# Reshaping a nanobody's interface with a proline hydroxylase

One arginine stood out at the binding site of this proline hydroxylase from Pseudomonadota: all three of the nanobody's binding loops (CDRs) met it, through either its charged side chain or its backbone. Every structure and effect on binding described here came from computational prediction, and none from a laboratory test.

Target sequence: MSPDWEAIRRRIDERGFAVAPAMLDAGTCAAIAAGYADDGLYRSRVVMRRHSFGEGEYKYFSYPLPAPVQRLRESVYPELAPLANLWAERLGWDSRFPAAHADYLEQCHAAGQTRPTPLVLSYGPGDYNRLHQDLYGDLHFPVQMAVLLTDPAEFEGGEFVLTETQARKQNRAEVISLRQGDAVLFAVNQRPVASKNGYSRVTMRHGVSTVRSGHRRTLGVIFHDAR

Starting nanobody: QVQLQESGGGTVQPGGSLKLSCSAAPELYSELQDMGWFRQAPGQEREFVAGIDPPWGGKYYADSVKGRFTISRDNAMNAVYLQMNSVKAEDTAVYYCAARELAGDDLEEEDVDYWGQGTQVTVSS

A model of the two together, with the target as the first chain:
């Protein structure tokens, strides 16, 4: 059963996020999570404490991406590009986002952004990810996807947290619960909101609350390549 | 201790051109959602000139400078620029770089987080 992408785009536009259920089956989730131990799949490993990002670690994939990760990137991007272009029009951004992901990657590569950005994040007890934004290089896509790889019965805590803030206003937060294989799609830096004379912007950040027990793995799908 | 550093001010003939620069410390620049320029002529309140969204490149201008001034960014240099063309006597002012960490409406003086020290622009025959 295909996701209702029109409704998903509307929710991201209105709320800054949407949940897309069952984007990966449990077997695929387990296989990707188990692959974290195989350093041959990855171009780099980042220890979050060393960069003040939080506690835990993540690994960025090398090209070629694992087939299910490649398929997600290629199939989801075209469904998000109309929303990204709507935001670019509303906010006067420099970039426009072509319909096919391969064409978008050609733009990234022409700008010197050639390294893949899909990643797996690994959290054990006491680990967390600080609220942040994922912008890499001059070309970046305004929406990101995270897929929960671990059955939530296997850990406690580790909730996905999204915040929005505007100058001179208090923060608003959303705590998002996912099942294994569900995705959250969310604004990474800013999104337009209606105002008296057009559109204002709100600042978006996301993170992961402290894992109190067990282990949590997440697939991050970023649609632009990095420098 | 300097968060924003302006340069490029000076004297210019009416109808001439001048380019102002503002650079930010790298760790600050990466957190900014807006940068821009305000100006203050003697005896007047500080007024908005132009703004830009460094992550996405969205630009906005005061009506008095539209078509004559262009704001731009160079994220590799952690800097924004104001190209002033067809300058007029009323453009004489101290120009201040301004920056804000949180997104919002177009920059207003009360929501600026960081100010530069200012650079003088004088339009004179």
């Amino acid at each position: 059963m295909s996701p209702d992408w029109e409704a998903i785009r509307r929710r991201i536009d209105e709320r800054g996020f949407a949940v897309a259920p069952a984007m990966l089956d449990a077997g695929t989730c387990a296989a990707i999570a188990a692959g974290y131990a195989d350093d041959g799949l990855y171009r780099s490993r980042v220890v979050m404490r060393r960069h003040s990002f939080g506690e835990g670690e993540y690994k960025y994939f090398s090209y070629p991406l694992p087939a299910p990760v490649q398929r997600l990137r290629e199939s989801v991007y075209p469904e998000l590009a109309p929303l990204a272009n709507l935001w670019a029009e509303r906010l006067g951004w420099d970039s426009r986002f072509p319909a096919a992901h391969a064409d978008y990657l050609e733009q990234c590569h022409a700008a010197g952004q050639t390294r893949p950005t899909p990643l797996v994040l690994s959290y054990g007890p006491g680990d967390y990810n600080r609220l942040h934004q994922d912008l890499y290089g001059d070309l970046h896509f305004p929406v990101q996807m995270a897929v929960l790889l671990t059955d939530p019965a296997e850990f406690e805590g580790g909730e996905f947290v999204l915040t929005e803030t505007q100058a001179r206003k208090q923060n608003r937060a959303e705590v998002i619960s996912l099942r294994q294989g569900d995705a959250v799609l969310f604004a990474v830096n800013q999104r337009p909101v209606a105002s008296k004379n057009g559109y204002s912007r709100v600042t978006m950040r996301h993170g992961v609350s402290t894992v109190r027990s067990g282990h949590r793995r997440t697939l991050g799908v970023i649609f632009h390549d990095a420098r | 201790q300097v968060q924003l550093q302006e340069s490029g001010g000076g004297t210019v003939q009416p109808g001439g051109s001048l380019k102002l620069s503002c650079s930010a410390a790298p760790e600050l620049y990466s957190e900014l959602q807006d940068m821009g320029w305000f100006r203050q002529a003697p005896g007047q309140e500080r007024e908005f000139v132009a703004g830009i969204d460094p992550p996405w490149g969205g630009k906005y201008y005061a009506d008095s400078v539209k078509g004559r001034f262009t704001i731009s960014r160079d994220n590799a240099m952690n800097a924004v620029y104001l190209q002033m063309n067809s300058v007029k006597a009323e453009d004489t002012a101290v120009y201040y770089c301004a920056a804000r960490e949180l997104a919002g409406d177009d920059l207003e003086e009360e929501d600026v987080d960081y100010w530069g020290q200012g650079t003088q622009v004088t339009v004179s025959s």

Residues are numbered sequentially along each chain, without an antibody numbering scheme. The arginine, target Arg201, initially formed salt bridges with binder Asp34 and Asp53. CDR2 lay against a patch around target Trp93 and His140, while CDR3 ran along target residues 165–168 and 200–203. Each mutant was built on the best design so far, the incumbent, and compared with it.

## 1. Trp56→Tyr

Once Trp56→Tyr was introduced, the binder was predicted to hold the target more loosely. The CDR2 tryptophan had rested against target Trp93, Leu135, His140, Pro142, Asn189 and Gln190. The smaller tyrosine preserved much of this but lost Leu135 and a hydrogen bond to Asn189, while binder Asp53 let go of target Gln190 and Arg201. The cost may therefore have spread beyond the ring itself. Trp56 stayed.

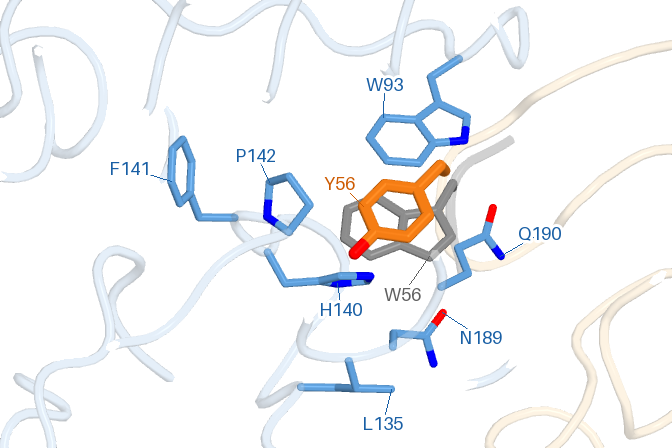
Trp56→Tyr, with the old side chain in gray, the new one in orange, and target residues including Trp93, Leu135 and Asn189 in blue. The close-ups each come from a single predicted structure, whose polar contacts are dashed; some don't hold up in repeat predictions, and the text doesn't count them.

## 2. Ala103→Asp

If Ala103→Asp were made, the prediction indicated, binding would be severely compromised. This CDR3 alanine nestled against target Arg201, Val202 and Thr203, with backbone hydrogen bonds to Ala167 and Thr203. The mutant could not be placed reliably and was dropped. A larger, charged group plausibly did not fit where the chains ran so close.

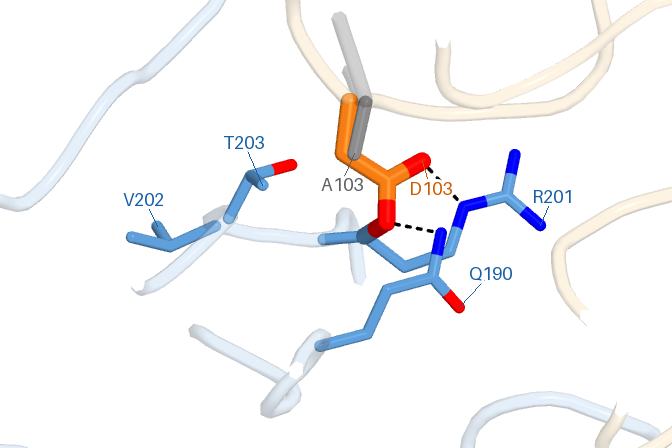
Ala103→Asp beside target Arg201, Val202 and Thr203.

## 3. Leu102→Phe

Following Leu102→Phe, the modelled binding was weaker. Leucine, in CDR3, had touched target Thr165, Gln166, Ala167 and Thr203, whereas phenylalanine reached only Thr165. The rigid ring apparently offered little to this rather polar surface, and the incumbent stood.

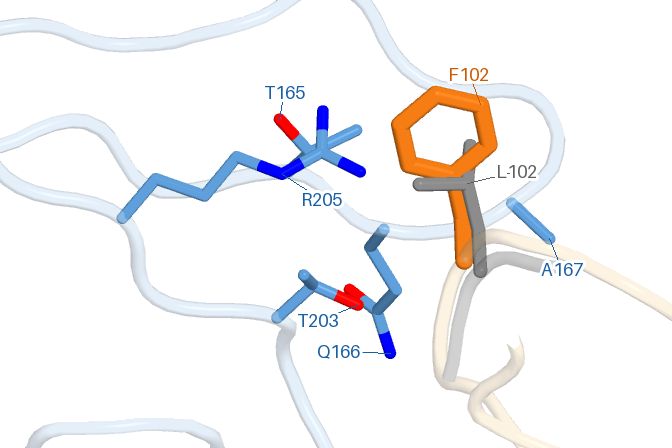
Leu102→Phe beside target Thr165, Gln166, Ala167 and Thr203.

## 4. Leu102→Asp

For Leu102→Asp, the prediction was tighter binding. Aspartate also packed only against target Thr165, but it added a salt bridge to Arg205. The contrast with phenylalanine suggested that pairing with this charge more than repaid the lost packing. The mutant became the incumbent.

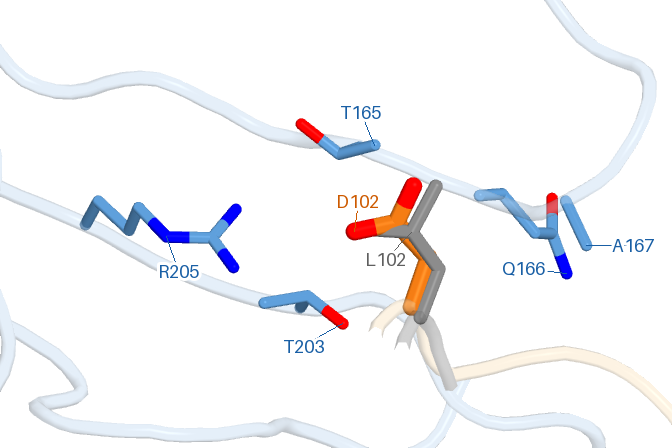
Leu102→Asp beside target Thr165, Thr203 and Arg205.

## 5. Ser30→Val/Ala103→Ile/Glu108→Gln

Once Ser30→Val/Ala103→Ile/Glu108→Gln was in place, the computed binding was far looser. Ser30 in CDR1 had had no lasting target contact, while Glu108 in CDR3 had paired with target Arg168. No dependable complex emerged, and the set was discarded. Crowding by the branched isoleucine was a likely cause, but could not be separated from the other replacements.

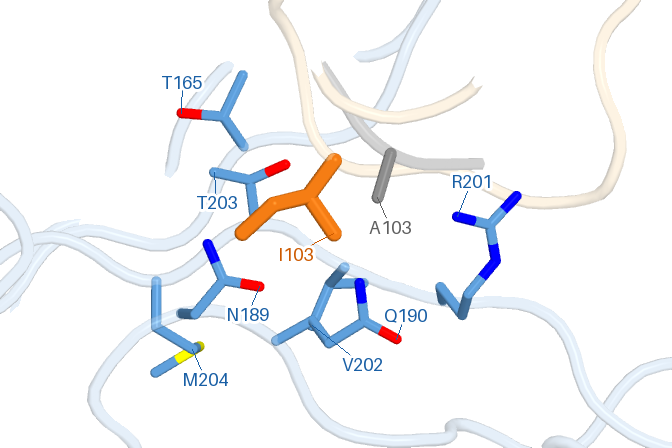
Ala103→Ile, with the mutant laid onto the earlier design's pose, near target Arg201, Val202 and Thr203.

## 6. Lys59→Arg

If Lys59→Arg were made, binding was expected to improve. Both side chains at this CDR2 position formed a salt bridge with target Asp94, so the contacts alone did not explain the gain. Arginine's flat guanidinium group may have met the carboxylate at a better angle. Arg59 was carried forward alongside Asp102.

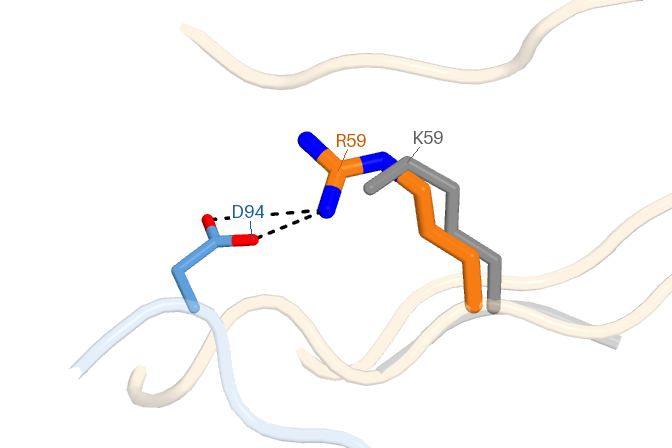
Lys59→Arg beside target Asp94.

## 7. Trp56→Tyr

Following Trp56→Tyr on the updated incumbent, the binder was predicted to bind much more weakly. Tyrosine gave up packing against target Phe141 and Pro142, along with the hydrogen bond to Asn189. Binder Asp53 gained a hydrogen bond to target Trp93 but again lost its salt bridge to Arg201. The smaller ring seemed to cover the patch less fully, and Trp56 was retained.

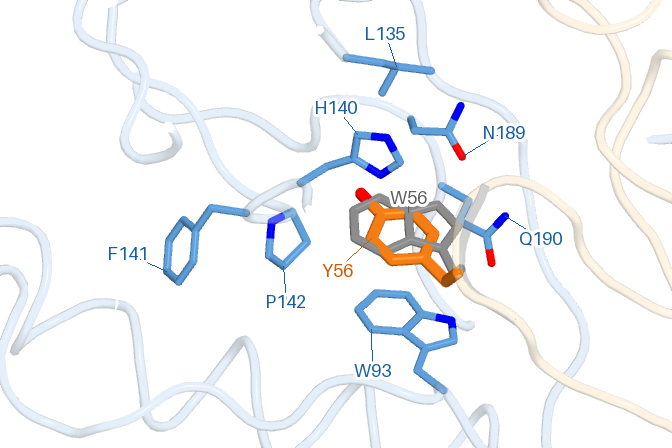
Trp56→Tyr among target Trp93, Phe141, Pro142 and Asn189.

## 8. Ser30→Ile/Trp56→Tyr/Glu101→Val

As for Ser30→Ile/Trp56→Tyr/Glu101→Val, the modelled hold on the target was far looser. Neither Ile30 nor Val101 found a steady partner, and the original Glu101 in CDR3 had only grazed target Thr203. Tyr56 shed the same contacts as in the preceding mutant, and binder Asp53 again parted from target Arg201. The tyrosine could thus have accounted for the decline. None of these replacements was kept.

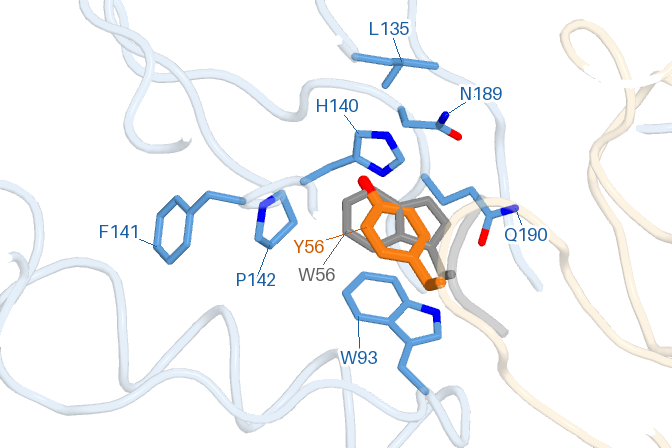
Trp56→Tyr near target His140, Phe141, Pro142 and Gln190.

## 9. Tyr60→Phe/Ala103→Leu/Asp111→Arg

Once Tyr60→Phe/Ala103→Leu/Asp111→Arg was applied, predicted binding fell sharply, with no trustworthy placement of the binder. Tyr60 in CDR2 had merely brushed target Arg201, but Asp111 in CDR3 had formed a salt bridge with target Arg168. Charge reversal there and added bulk at binder position 103 were both plausible causes. The incumbent was unchanged.

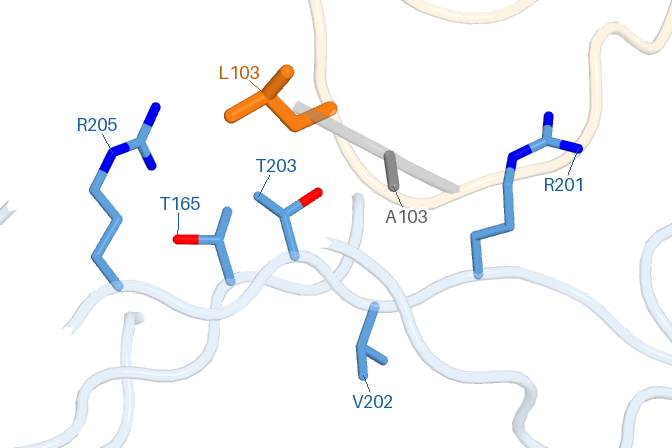
Ala103→Leu beside target Thr165, Arg201, Val202 and Thr203.

## 10. Asp53→Leu

If Asp53→Leu were made, binding was expected to suffer greatly. This CDR2 aspartate had hydrogen-bonded to target Gln190 and paired with Arg201. Leucine, though similar in shape, could offer neither interaction, which suggested that the site needed polarity here. The mutant gave no reliable structure to check this against, and Asp53 remained.

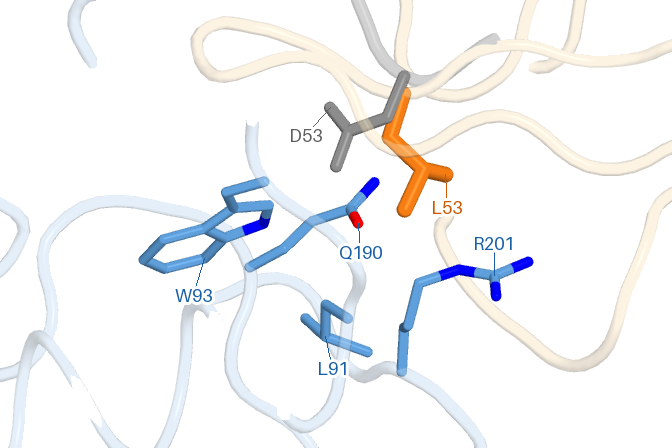
Asp53→Leu among target Leu91, Trp93, Gln190 and Arg201.

## 11. Pro55→His/Trp56→Tyr/Asp102→Glu

Following Pro55→His/Trp56→Tyr/Asp102→Glu, the binder was predicted to bind more strongly. In CDR2, His55 packed against target His140, where proline had made a backbone hydrogen bond, and stayed in touch with Asn189. Tyr56 again lost target Phe141, Pro142 and the Asn189 hydrogen bond.

In the incumbent, Asp102 had by then been touching only target Ala167. Glutamate, one methylene longer, also reached Thr165, hydrogen-bonded to Thr203 and restored the Arg205 salt bridge. Since tyrosine alone had been unfavorable, its companions probably offset or accommodated it, though no mutant isolated their contributions. All three entered the incumbent.

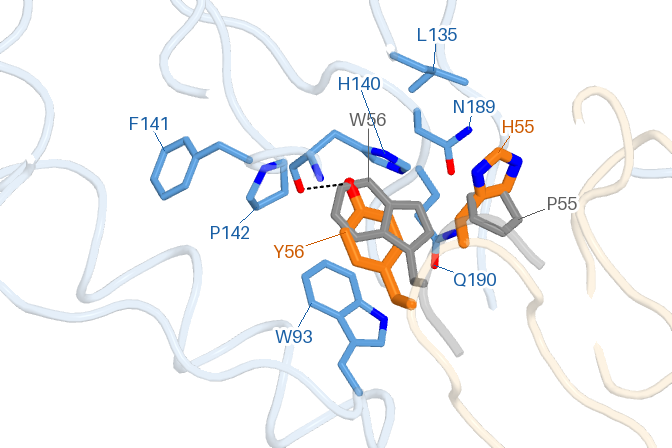
Pro55→His/Trp56→Tyr beside target Trp93, His140, Asn189 and Gln190.

## 12. Tyr56→Lys

For Tyr56→Lys, the computed result was much looser binding. Lysine kept tyrosine's packing partners and even added hydrogen bonds to target His140 and Asn189. Elsewhere, binder His55 lost target Asn189, Ala103 lost its packing against target Thr203, and Glu102 switched its hydrogen bond from target Thr203 to Thr165. Confining a flexible, charged chain in place of a ring may have cost more than the new bonds returned. Tyr56 stayed.

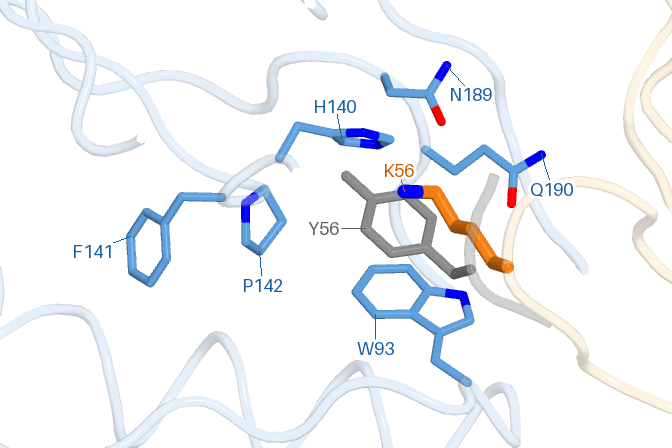
Tyr56→Lys among target Trp93, His140, Asn189 and Gln190.

## 13. Arg59→Trp

Once Arg59→Trp was introduced, the modelled binder held the target more loosely. The salt bridge to target Asp94 disappeared, and the indole found no stable contact in exchange. Charge evidently mattered more than bulk here, and Arg59 was kept.

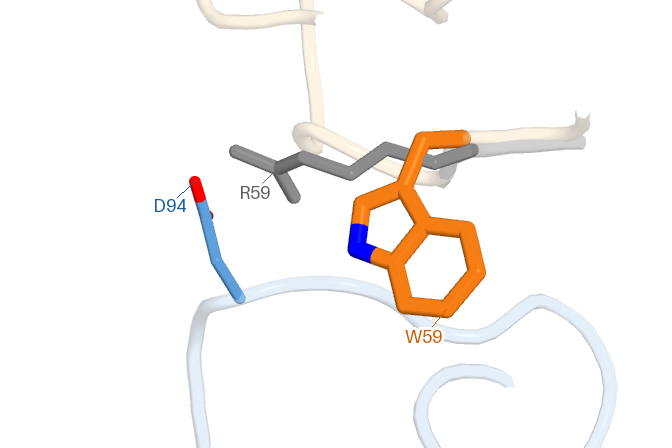
Arg59→Trp beside target Asp94.

## 14. Ser30→Phe/Arg59→Lys/Glu101→Tyr

If Ser30→Phe/Arg59→Lys/Glu101→Tyr were made, binding was predicted to be badly impaired. Binder Ser30 and Glu101 had only skimmed target Leu135 and Thr203, respectively, while Lys59 reversed an earlier gain. Large rings at the rim might have obstructed docking, but without a credible complex the cause remained open. The mutant was set aside.

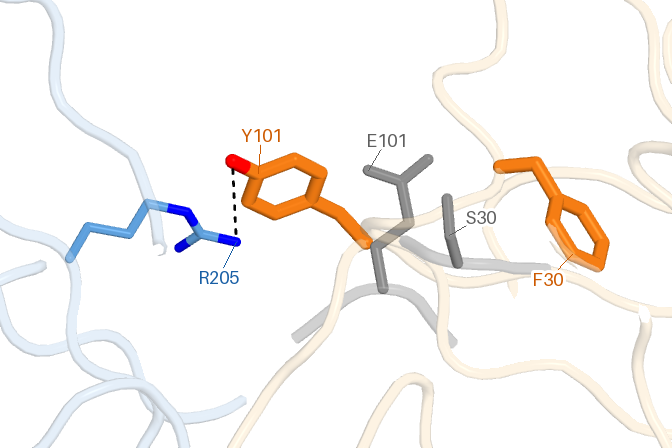
Ser30→Phe/Glu101→Tyr, shown with target Arg205.

## 15. His55→Pro/Arg59→Lys/Glu102→Phe

Following His55→Pro/Arg59→Lys/Glu102→Phe, the computed binding was far weaker. Pro55 regained its backbone hydrogen bond to target His140, and Lys59 still paired with target Asp94. Phe102 lay against target Thr165, Ala167 and Thr203 but lacked glutamate's hydrogen bond and salt bridge. Binder Asp53 also traded target Gln190 for Trp93. The mutant amounted to the starting design with Tyr56 and Phe102, each unfavorable there on its own, and it was rejected.

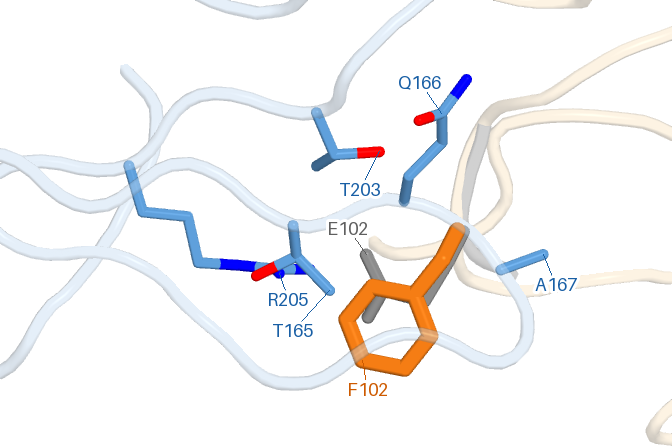
Glu102→Phe beside target Thr165, Ala167, Thr203 and Arg205.

## The resulting design and the target's preferences

The best design was mutant 11, which differed from the start by Pro55→His/Trp56→Tyr/Lys59→Arg/Leu102→Glu. Its predicted binding was far better than the original's, and its interface was modelled with confidence.

Final nanobody: QVQLQESGGGTVQPGGSLKLSCSAAPELYSELQDMGWFRQAPGQEREFVAGIDPHYGGRYYADSVKGRFTISRDNAMNAVYLQMNSVKAEDTAVYYCAAREEAGDDLEEEDVDYWGQGTQVTVSS

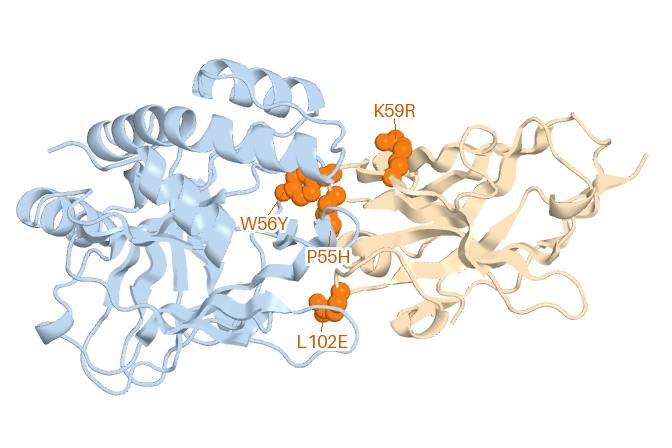
The whole final complex, with the target in pale blue, the binder in pale orange and the side chains that differ from the start as orange spheres.

The predictions favored a binder that matched the target's charges: an acid at position 102 facing target Arg205, and arginine at 59 facing target Asp94. They also favored keeping Asp53, which finally bonded to target Gln190 without its earlier salt bridge. Binder Asp34, Arg73 and Asp111 paired with target Arg201, Asp94 and Arg168, respectively, though none was varied alone.

In shape, the predictions favored a small alanine at binder position 103, where CDR3 bonded to the target's backbone, and an aromatic ring at 56. Tryptophan beat tyrosine in direct comparisons, and tyrosine advanced only together with His55 and Glu102. The choices to avoid were larger residues at 103, leucine at 53, lysine at 56, tryptophan at 59 and phenylalanine at 102.